# Shaping an antibody against prepilin peptidase dependent protein B

The target is prepilin peptidase dependent protein B from Alteromonadaceae: MACALSGLLISIVASYAAKSHVALSSLQHATSLEEDMRALKSTISQQLGRAGFIEEANILSPFIALSSGHSPASNVALGERSTEPSNSCITFAYDKNKDGAISQSQGELFGFRLNNKAIEYRVNGNTCEQGGWFDLTDPETLSVTQFSANRIHKGSWGSAYEIKISLQSIIDTEVQSHESFIVEVPNDG

The starting antibody Fv, with its heavy (H:) and light (L:) chains each numbered sequentially: VH: EVQLVQSGAEVKKPGSSVKVSCKASGGIDENTHISWVRQAPGQGLEWMGGILPIMDRANYAQKFQGRVTITADESTSTAYMELSSLRSEDTAVYYCARLSLRPDEGISWGQGTLVTVSS VL: NFMLTQPHSVSESPGKTVTISCTRSSGSIGNNDIYWYQQRPGSAPTTVIYRNSNRPSGVPDRFSGSIDSSSNSASLTISGLKTEDEADYYCQSLRFSSTPNVFGGGTKLTVL

Here is the predicted structure of the unmutated complex.
């Protein structure tokens, strides 16, 4: 009688502890995933929003060599890696060091792309197809299930792009986040 | 040429914390990754963690999760590694290493910081 | 979640060529970039190969790195060995944002 009651109580406590652990773990994964989403939105908005900027005090008439998937100072280009969906790569450039010119050797040829369930970043001007991109997300813990960019407006005041990002935790596949946001690019004209 | 200058050697008691600094002459920006690596006497190199500034977050080796905190201050071009709950087996030389994403920039290592944990 | 295995020691005569292997236990060697470091006694490591096969400025071209997918390994090759090459050599598997980042156990190179 006493051994059976003790075994039952131990089983009830163990079951409750296991359920509490699962709930806390899922909340931690959701918090971490939302922090990653926030960082991605902030980084993409800030970097893309600077596209086409050149410091006025140091302006030279920029001569810009064009290549596939690469945009000069005043242009934003959309593309994709051949194994990824359409419009999953966006490339652009701006005068980050404010020397009045946009330079590949100065690391001023920027981009974001989807590659193998990760959002990647470059500063070296490589095309959407080439290697040499760096993961911003860790594909061992976080899966990027959507990354796309679409131009929704282009005019004399600049342009606007709609960015869509979907994230899923690899550790807890029930944990997901989906965001759509607009980036205004006043120097894209 | 990027140079990494680390803080001086420290002697610590078990249970305390140590915070090692690493100043990078080439700066720390979104294109810079800072790693922390340690080497116990007579042992190999062991990765502790690193910081990815463009995402403002750090990654840690599982062995050190919960005991190590890595931060960076871009305005002073200085990265920090803090290791808490020190044990005698934490006696090691601690290195910082800087990896740049820019073309033609390589990996630079700091001179190392000896941390001795003795009772 | 994987290990990088290096030989504990290698030795070779001046003027000869040595190859130091770095074998990954699970997952593909190509999943991460491979870095090679030289460490002389009492000194900080220095980088001799980054991103599989690239040499930093100032590293002689007799140092080369390679990847062999069939053996799931990376290799550091040092030709024209000099006595100054005597050091410990480490490989590291590194992905900029990924964990785990893993060092090999190190290889002591002796130049006889």
């Amino acid at each position: 009688m006493a051994c059976a009651l003790s075994g039952l109580l131990i089983s009830i406590v163990a079951s409750y502890a296991a359920k509490s652990h699962v709930a806390l773990s899922s909340l931690q994964h959701a918090t971490s995933l939302e922090e990653d989403m926030r960082a991605l939105k902030s980084t993409i908005s800030q970097q893309l929003g600077r596209a086409g900027f050149i410091e006025e005090a140091n302006i030279l008439s920029p001569f810009i060599a064009l290549s596939s998937g690469h945009s000069p100072a005043s242009n934003v280009a959309l593309g994709e890696r051949s194994t990824e969906p359409s419009n999953s790569c966006i490339t652009f450039a701006y005068d980050k060091n404010k020397d009045g010119a946009i330079s590949q050797s100065q690391g001023e040829l920027f981009g974001f792309r989807l590659n193998n369930k990760a959002i990647e970043y470059r500063v070296n001007g490589n095309t959407c197809e080439q290697g040499g991109w760096f993961d911003l997300t860790d594909p061992e813990t976080l899966s990027v299930t959507q990354f796309s960019a679409n131009r929704i407006h282009k005019g004399s005041w600049g342009s606007a792009y709609e960015i869509k990002i979907s994230l899923q935790s690899i550790i807890d596949t029930e944990v997901q986040s989906h965001e759509s946001f607009i980036v205004e690019v006043p120097n894209d004209g | 040429e990027v140079q990494l200058v680390q803080s001086g050697a420290e002697v610590k008691k078990p249970g305390s914390s140590v915070k090692v600094s690493c100043k990078a002459s080439g700066g720390i920006d979104e294109n810079t990754h800072i790693s922390w690596v340690r080497q116990a006497p007579g042992q190999g190199l062991e990765w502790m963690g690193g910081i990815l500034p463009i995402m403002d977050r750090a990654n840690y080796a599982q062995k050190f999760q919960g005991r190590v905190t890595i931060t960076a201050d871009e305005s002073t071009s200085t990265a920090y590694m803090e290791l808490s709950s020190l044990r005698s087996e934490d006696t090691a030389v601690y290195y910082c290493a800087r990896l740049s994403l820019r073309p033609d920039e390589g990996i630079s290592w700091g001179q190392g910081t000896l941390v001795t944990v003795s009772s | 979640n994987f290990m990088l295995t290096q030989p504990h020691s290698v030795s070779e005569s001046p003027g000869k060529t040595v190859t130091i292997s770095c074998t990954r236990s699970s997952g593909s060697i190509g999943n991460n970039d491979i870095y090679w470091y030289q460490q002389r006694p009492g000194s900080a490591p220095t980088t001799v190969i980054y991103r599989n096969s690239n040499r930093p400025s100032g590293v002689p071209d007799r140092f080369s790195g390679s990847i062999d997918s069939s053996s799931n390994s990376a290799s550091l090759t040092i030709s024209g060995l000099k006595t100054e090459d005597e050091a410990d050599y480490y490989c590291q598997s590194l992905r900029f944002s990924s964990t785990p980042n893993v060092f090999g156990g190190g290889t002591k190179l002796t130049v006889l």

Every structure here is computed and every outcome comes from comparing modelled interfaces, so nothing is measured.

## Candidate 1: H:I54→L

Problem: What happens when H:I54, in CDR-H2, becomes its isomer leucine?

Solution: Predicted binding is much stronger, and this becomes the best design so far. The isoleucine rests against the target's T43 and Y121 (target residues carry no prefix), with a backbone hydrogen bond to T43. Leucine keeps all of this and also reaches Q47, although L:S97 loses a hydrogen bond to the T137 backbone. Moving the side chain's branch one carbon outward probably lets it lie more comfortably along the target helix.

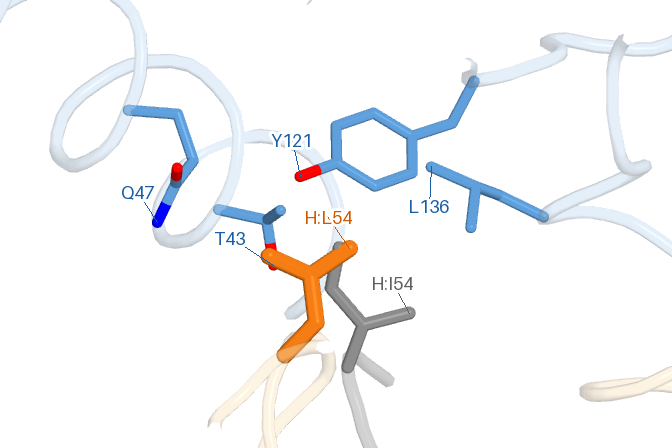
H:I54→L beside T43, Q47, Y121 and L136, with the old side chain gray, the new one orange and target residues blue. Here and below, any dashes link polar atoms that lie close in one sampled model; the discussion ignores those that don't recur across predictions.

## Candidate 2: H:L54→Y

Problem: How does the same position respond to an aromatic tyrosine?

Solution: The predicted loss is large, so leucine stays. Tyrosine leaves T43, Q47 and Y121 and only grazes K96, Q106 and G107 as the antibody shifts on the target. H:E30 gives up its polar links to Q47, R50 and K96 and meets G107 and V123 instead, while H:L52 settles against F134. The ring seems too bulky for the space leucine fills.

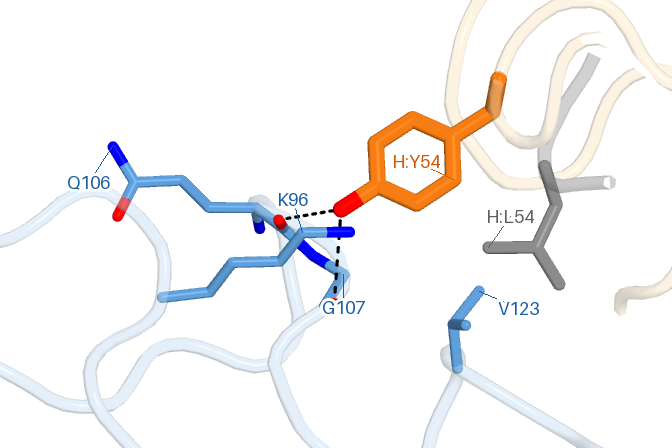
H:L54→Y with K96, Q106, G107 and V123, the earlier binder superimposed on the new pose.

## Candidate 3: H:M55→I

Problem: Next door in CDR-H2, what does replacing H:M55 with isoleucine do?

Solution: Predicted binding is reduced, and the change is dropped. Methionine spans A39, L40 and T43 on the helix and L136 in a target loop. Isoleucine retains only A39 and L40. It is also hydrophobic, but it is shorter and branches next to the backbone, a shape that may fit poorly here.

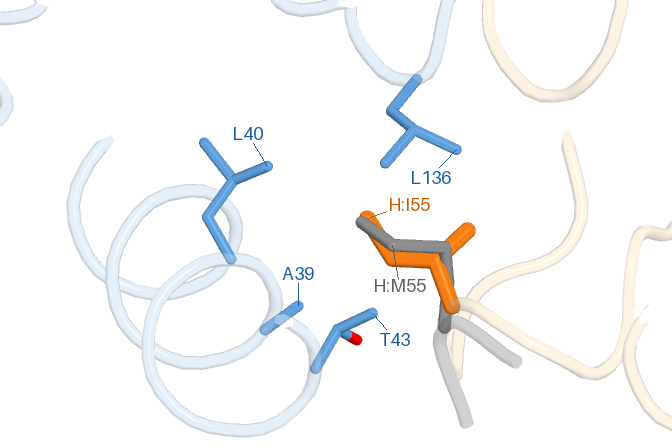
H:M55→I among A39, L40, T43 and L136.

## Candidate 4: H:L54→T

Problem: What if H:L54 becomes a small, polar threonine?

Solution: Predicted binding is far weaker, and leucine is kept. With leucine, this position sits against T43, Q47 and Y121. With threonine, the antibody cannot be placed reliably, so there are no new contacts to interpret. A plausible cause is the loss of nonpolar surface to cover this patch.

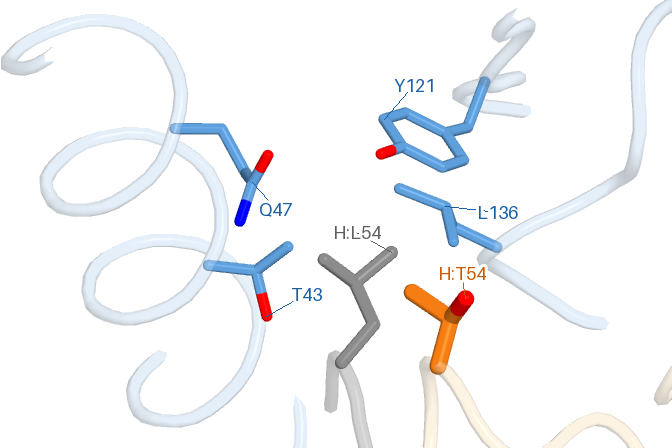
H:L54→T shown with T43, Q47, Y121 and L136.

## Candidate 5: H:H33→F

Problem: In CDR-H1, how does phenylalanine compare with the histidine at H:33?

Solution: Predicted binding is improved, and H:F33 joins H:L54 in the best design so far. Neither ring touches the target consistently. Elsewhere, L:N31 gains a hydrogen bond to E140 and H:M55 loses touch with L40. The contacts do not clearly explain the gain, which may come from how the less polar ring supports the antibody's own loops.

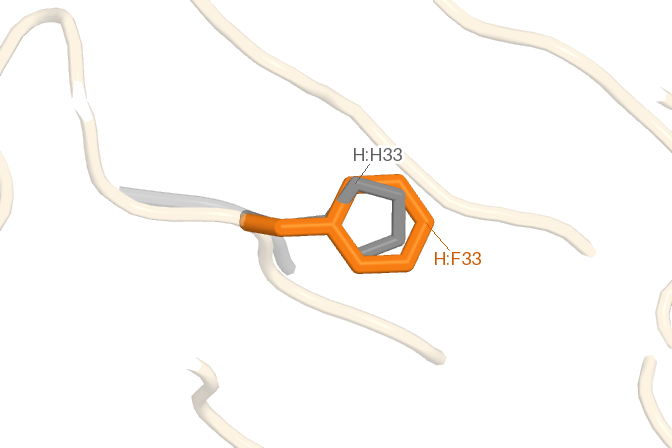
H:H33→F, with no target residue near enough to draw.

## Candidate 6: H:L52→I

Problem: What follows from exchanging leucine for isoleucine at H:52 in CDR-H2?

Solution: A large predicted loss follows, so H:L52 remains. Leucine only brushes L136, and isoleucine has no lasting contact. H:N31 comes away from Y121, and L:R95 no longer rests against D138. In return, H:D29 forms a salt bridge with K96, H:M55 regains L40 and L:S97 hydrogen bonds to the D135 backbone. These scattered effects suggest that H:52 helps position the surrounding loops.

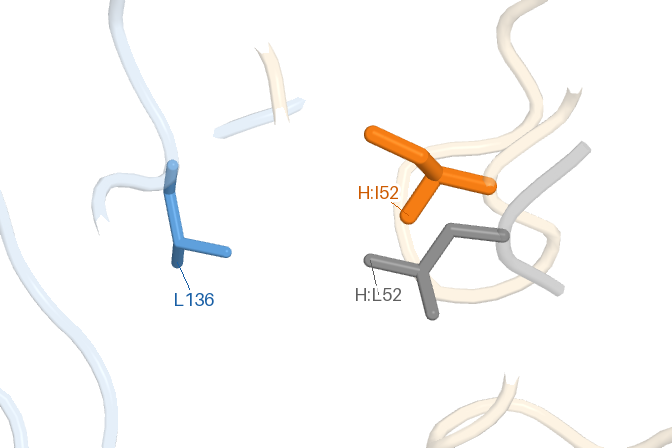
H:L52→I near the target's L136.

## Candidate 7: L:F96→I

Problem: In CDR-L3, what is the effect of trading the ring of L:F96 for isoleucine?

Solution: This is a predicted gain, and L:I96 is carried forward with H:L54 and H:F33. Both side chains lean on F134, and the only added contact is between H:M55 and L40. A compact aliphatic group may fit beside the target's ring more easily than another ring does, though the contacts alone cannot establish that.

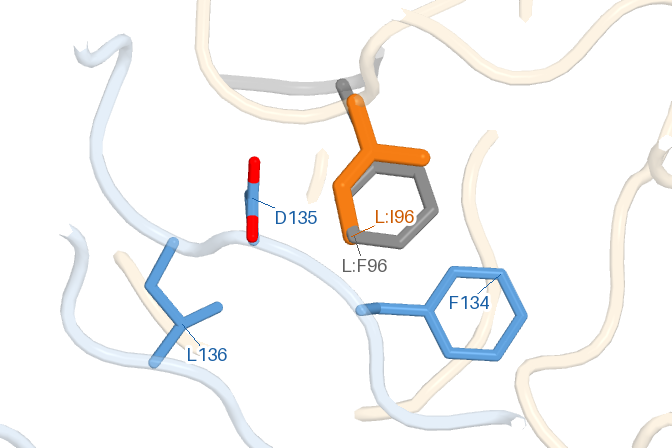
L:F96→I alongside F134, D135 and L136.

## Candidate 8: L:S97→A

Problem: What happens when the neighboring L:S97 loses its hydroxyl and becomes alanine?

Solution: Predicted binding is essentially unchanged, and serine stays. Serine touches L136 and T137 and hydrogen bonds to the T137 backbone, whereas alanine keeps only L136. New hydrogen bonds link the L:S28 backbone to E140 and L:N31 to D138, while H:L54 loses L136 and L:R95 loses P139. Either the serine's bond is worth little or these rearrangements offset it.

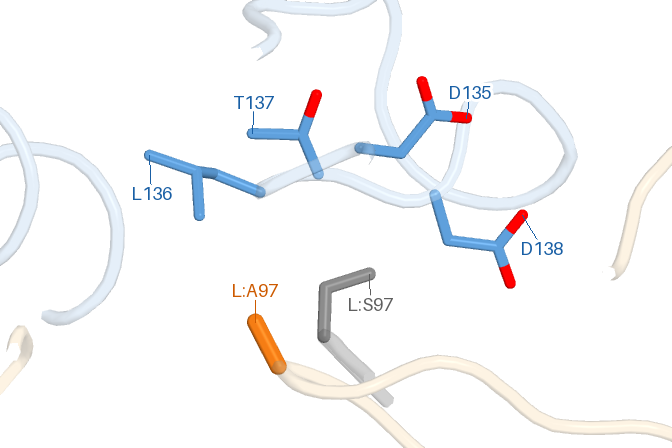
L:S97→A beside D135, L136, T137 and D138.

## Candidate 9: H:P103→V

Problem: How does CDR-H3 respond when valine replaces the rigid H:P103?

Solution: Predicted binding holds about level, and the change is not adopted. Proline lies against N124 in a target loop, while valine finds no regular partner. Neither that contact nor proline's restraint on the backbone appears to be essential.

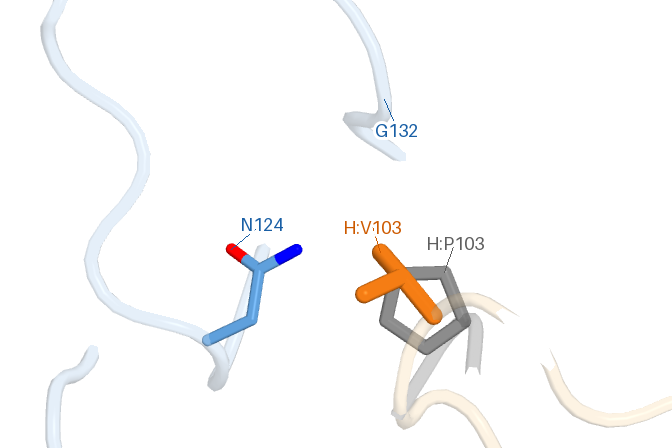
H:P103→V with the target's N124 and G132.

## Candidate 10: H:L54→T

Problem: With H:F33 and L:I96 now in place, how does threonine fare at H:54?

Solution: Predicted binding is again sharply reduced, so leucine remains. In the best design so far, leucine touches L136 as well as T43, Q47 and Y121. The threonine variant once more yields no trustworthy arrangement of the complex. Seeing this in both backgrounds suggests that the interface depends heavily on leucine's fit.

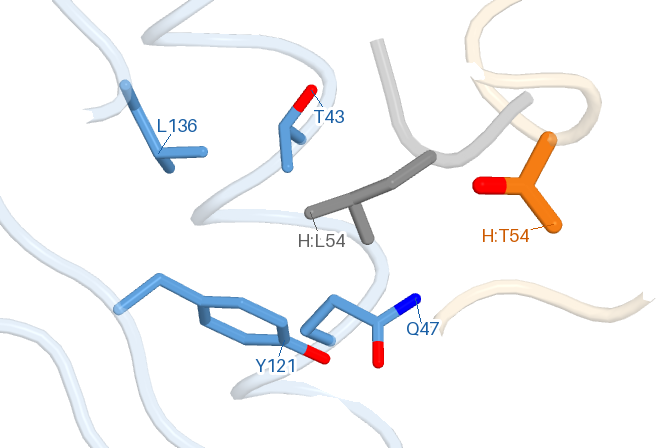
H:L54→T with T43, Q47, Y121 and L136, the variant overlaid on the earlier design's pose.

## Candidate 11: H:L101→W

Problem: What does a tryptophan do in place of H:L101 in CDR-H3?

Solution: It makes predicted binding much weaker and is set aside. Leucine nestles against Y121 and F134, both on target strands. Tryptophan keeps F134 but exchanges Y121 for G107 and V123. Meanwhile H:L54 loses L136, L:N31 stops resting on E140, and L:R51 loses its hydrogen bond to the G132 backbone. The large indole probably crowds the site and disturbs both chains.

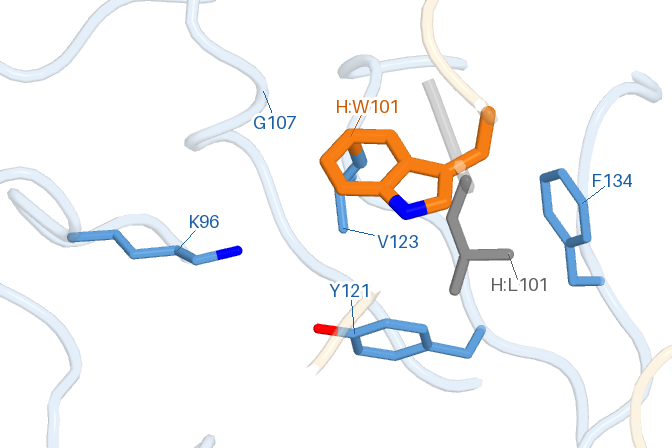
H:L101→W amid K96, G107, Y121, V123 and F134.

## Candidate 12: L:S97→M

Problem: Back in CDR-L3, what if L:S97 grows into a long, flexible methionine?

Solution: There is no clear predicted gain or loss, and serine is retained. Like alanine, methionine touches L136 but gives up T137, including the hydrogen bond to its backbone. Since both a smaller and a larger side chain are tolerated, this position seems to have room to spare and little need for a hydroxyl.

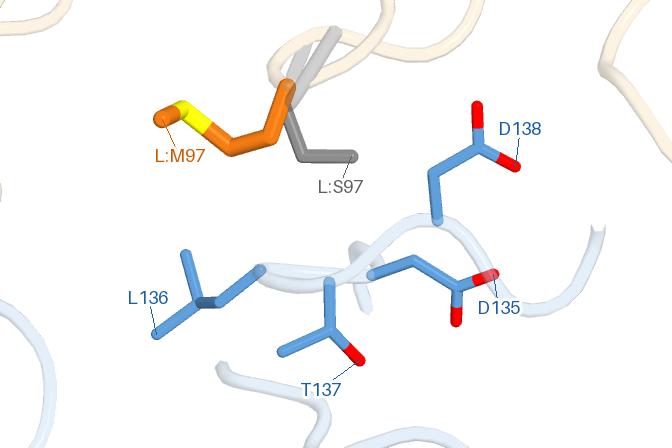
L:S97→M next to D135, L136, T137 and D138.

## Candidate 13: H:L52→I

Problem: How does isoleucine at H:52 behave now that the design includes L:I96?

Solution: Predicted binding is weaker, by a smaller margin than in candidate 6, and leucine stays. Its glancing contact with L136 disappears again, but no other contacts change. The wider rearrangements seen earlier are therefore not required for a loss. The contacts explain little here, and branching beside the backbone may simply suit this loop poorly.

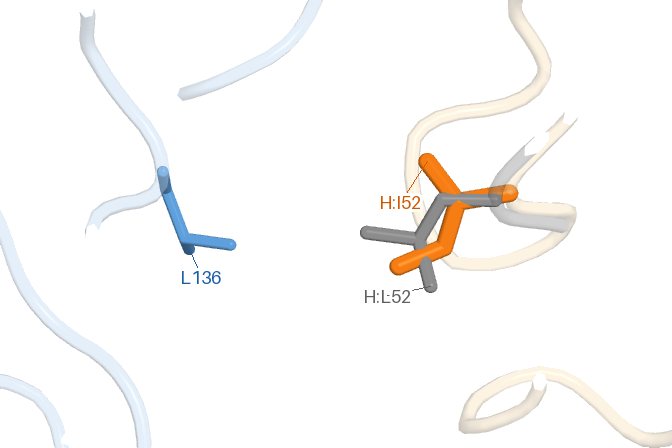
H:L52→I shown with L136.

## Candidate 14: H:M55→L

Problem: How does leucine compare with methionine at H:55 in CDR-H2?

Solution: Predicted binding is about the same, so methionine keeps its place. Leucine holds on to T43 but lets go of A39, L40 and L136. Isoleucine also shed contacts here and did worse, so reach alone cannot explain both results. Keeping T43, or avoiding a branch next to the backbone, may matter more.

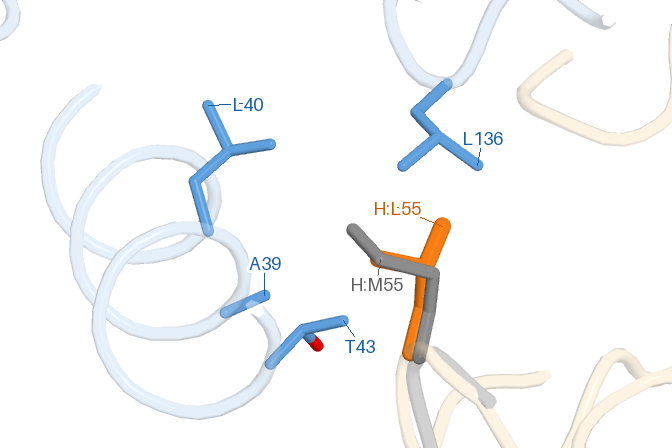
H:M55→L beside A39, L40, T43 and L136.

## Candidate 15: H:E30→T

Problem: What comes of replacing the charged H:E30 in CDR-H1 with neutral threonine?

Solution: The change leaves predicted binding roughly unchanged and is not kept. Glutamate forms salt bridges with R50 and K96 and a hydrogen bond to Q47, while threonine offers only a hydrogen bond to K96. H:N31 moves from Y121 to K96 and the G107 backbone, and H:L99 picks up F134. These contacts may compensate, or the salt bridges may barely repay the cost of taking charges out of water.

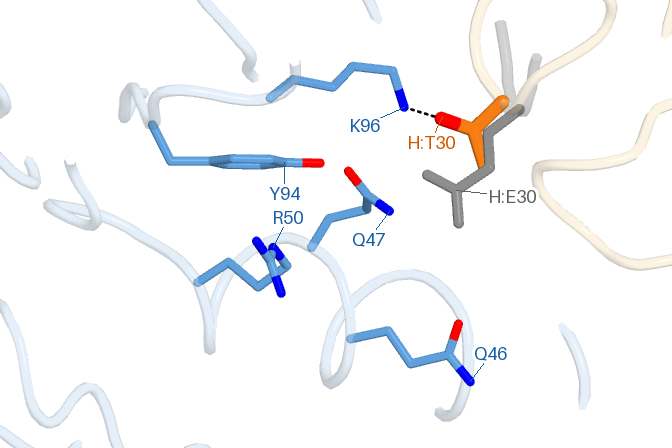
H:E30→T with Q46, Q47, R50, Y94 and K96.

## Candidate 16: H:I107→V

Problem: What is the effect of shortening H:I107 in CDR-H3 to valine?

Solution: Predicted binding scarcely moves, and isoleucine stays. Neither residue has a persistent contact with the target. Valine has similar branching and nonpolar character, so it probably fills the same role within the antibody.

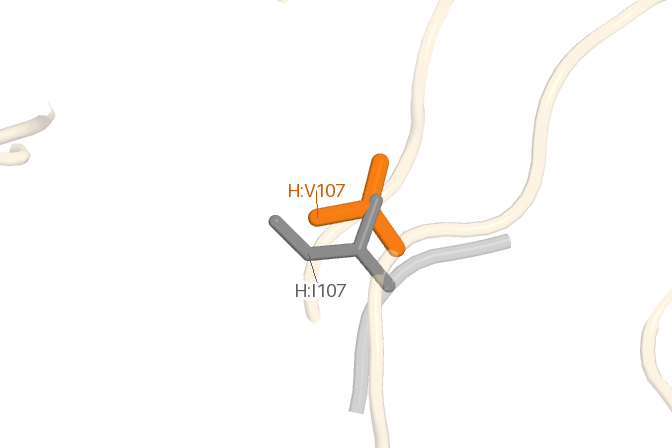
H:I107→V, with no target residue close enough to show.

## What the target wants from a binder

The best design overall carries H:I54→L, H:H33→F and L:F96→I, and its predicted binding is far stronger than the starting design's, with a confidently modelled interface.

Its sequence is: VH: EVQLVQSGAEVKKPGSSVKVSCKASGGIDENTFISWVRQAPGQGLEWMGGILPLMDRANYAQKFQGRVTITADESTSTAYMELSSLRSEDTAVYYCARLSLRPDEGISWGQGTLVTVSS VL: NFMLTQPHSVSESPGKTVTISCTRSSGSIGNNDIYWYQQRPGSAPTTVIYRNSNRPSGVPDRFSGSIDSSSNSASLTISGLKTEDEADYYCQSLRISSTPNVFGGGTKLTVL

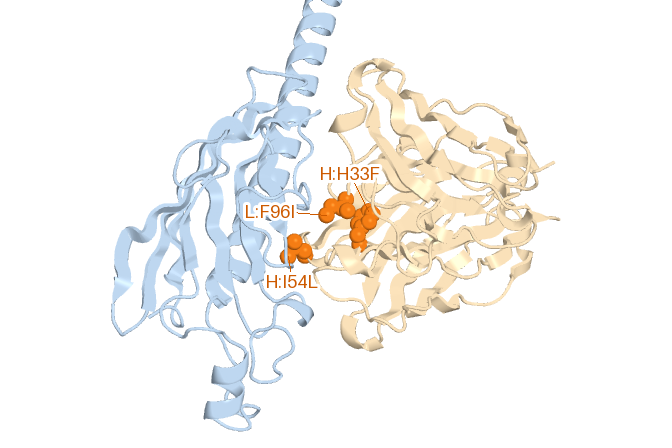
The whole final complex, with the target pale blue, the binder pale orange and the side chains that differ from the start as orange spheres.

The predictions favor medium-sized aliphatic side chains at the center of the interface. Leucine is the best residue tried at H:54, where it covers T43, Q47, Y121 and L136. H:55 takes methionine or leucine against the helix. H:L101 suits Y121 and F134, and L:96 meets F134 better as isoleucine than as phenylalanine. Leucine at H:52 and phenylalanine at H:33 are also preferred, despite little or no direct contact.

Around this center, the modelled charges are complementary: H:R57 pairs with D36, L:R95 with D135 and D138, and L:R24 with E140. These arginines are never varied, so their worth is untested. H:30, H:103, H:107 and L:97 tolerate the replacements tried, even where salt bridges or hydrogen bonds disappear.

The predictions argue against bulky aromatics at H:54 and H:101, a small polar threonine at H:54, and isoleucine at H:52, H:54 or H:55. Across CDR-H2, they favor hydrophobic side chains that do not branch next to the backbone.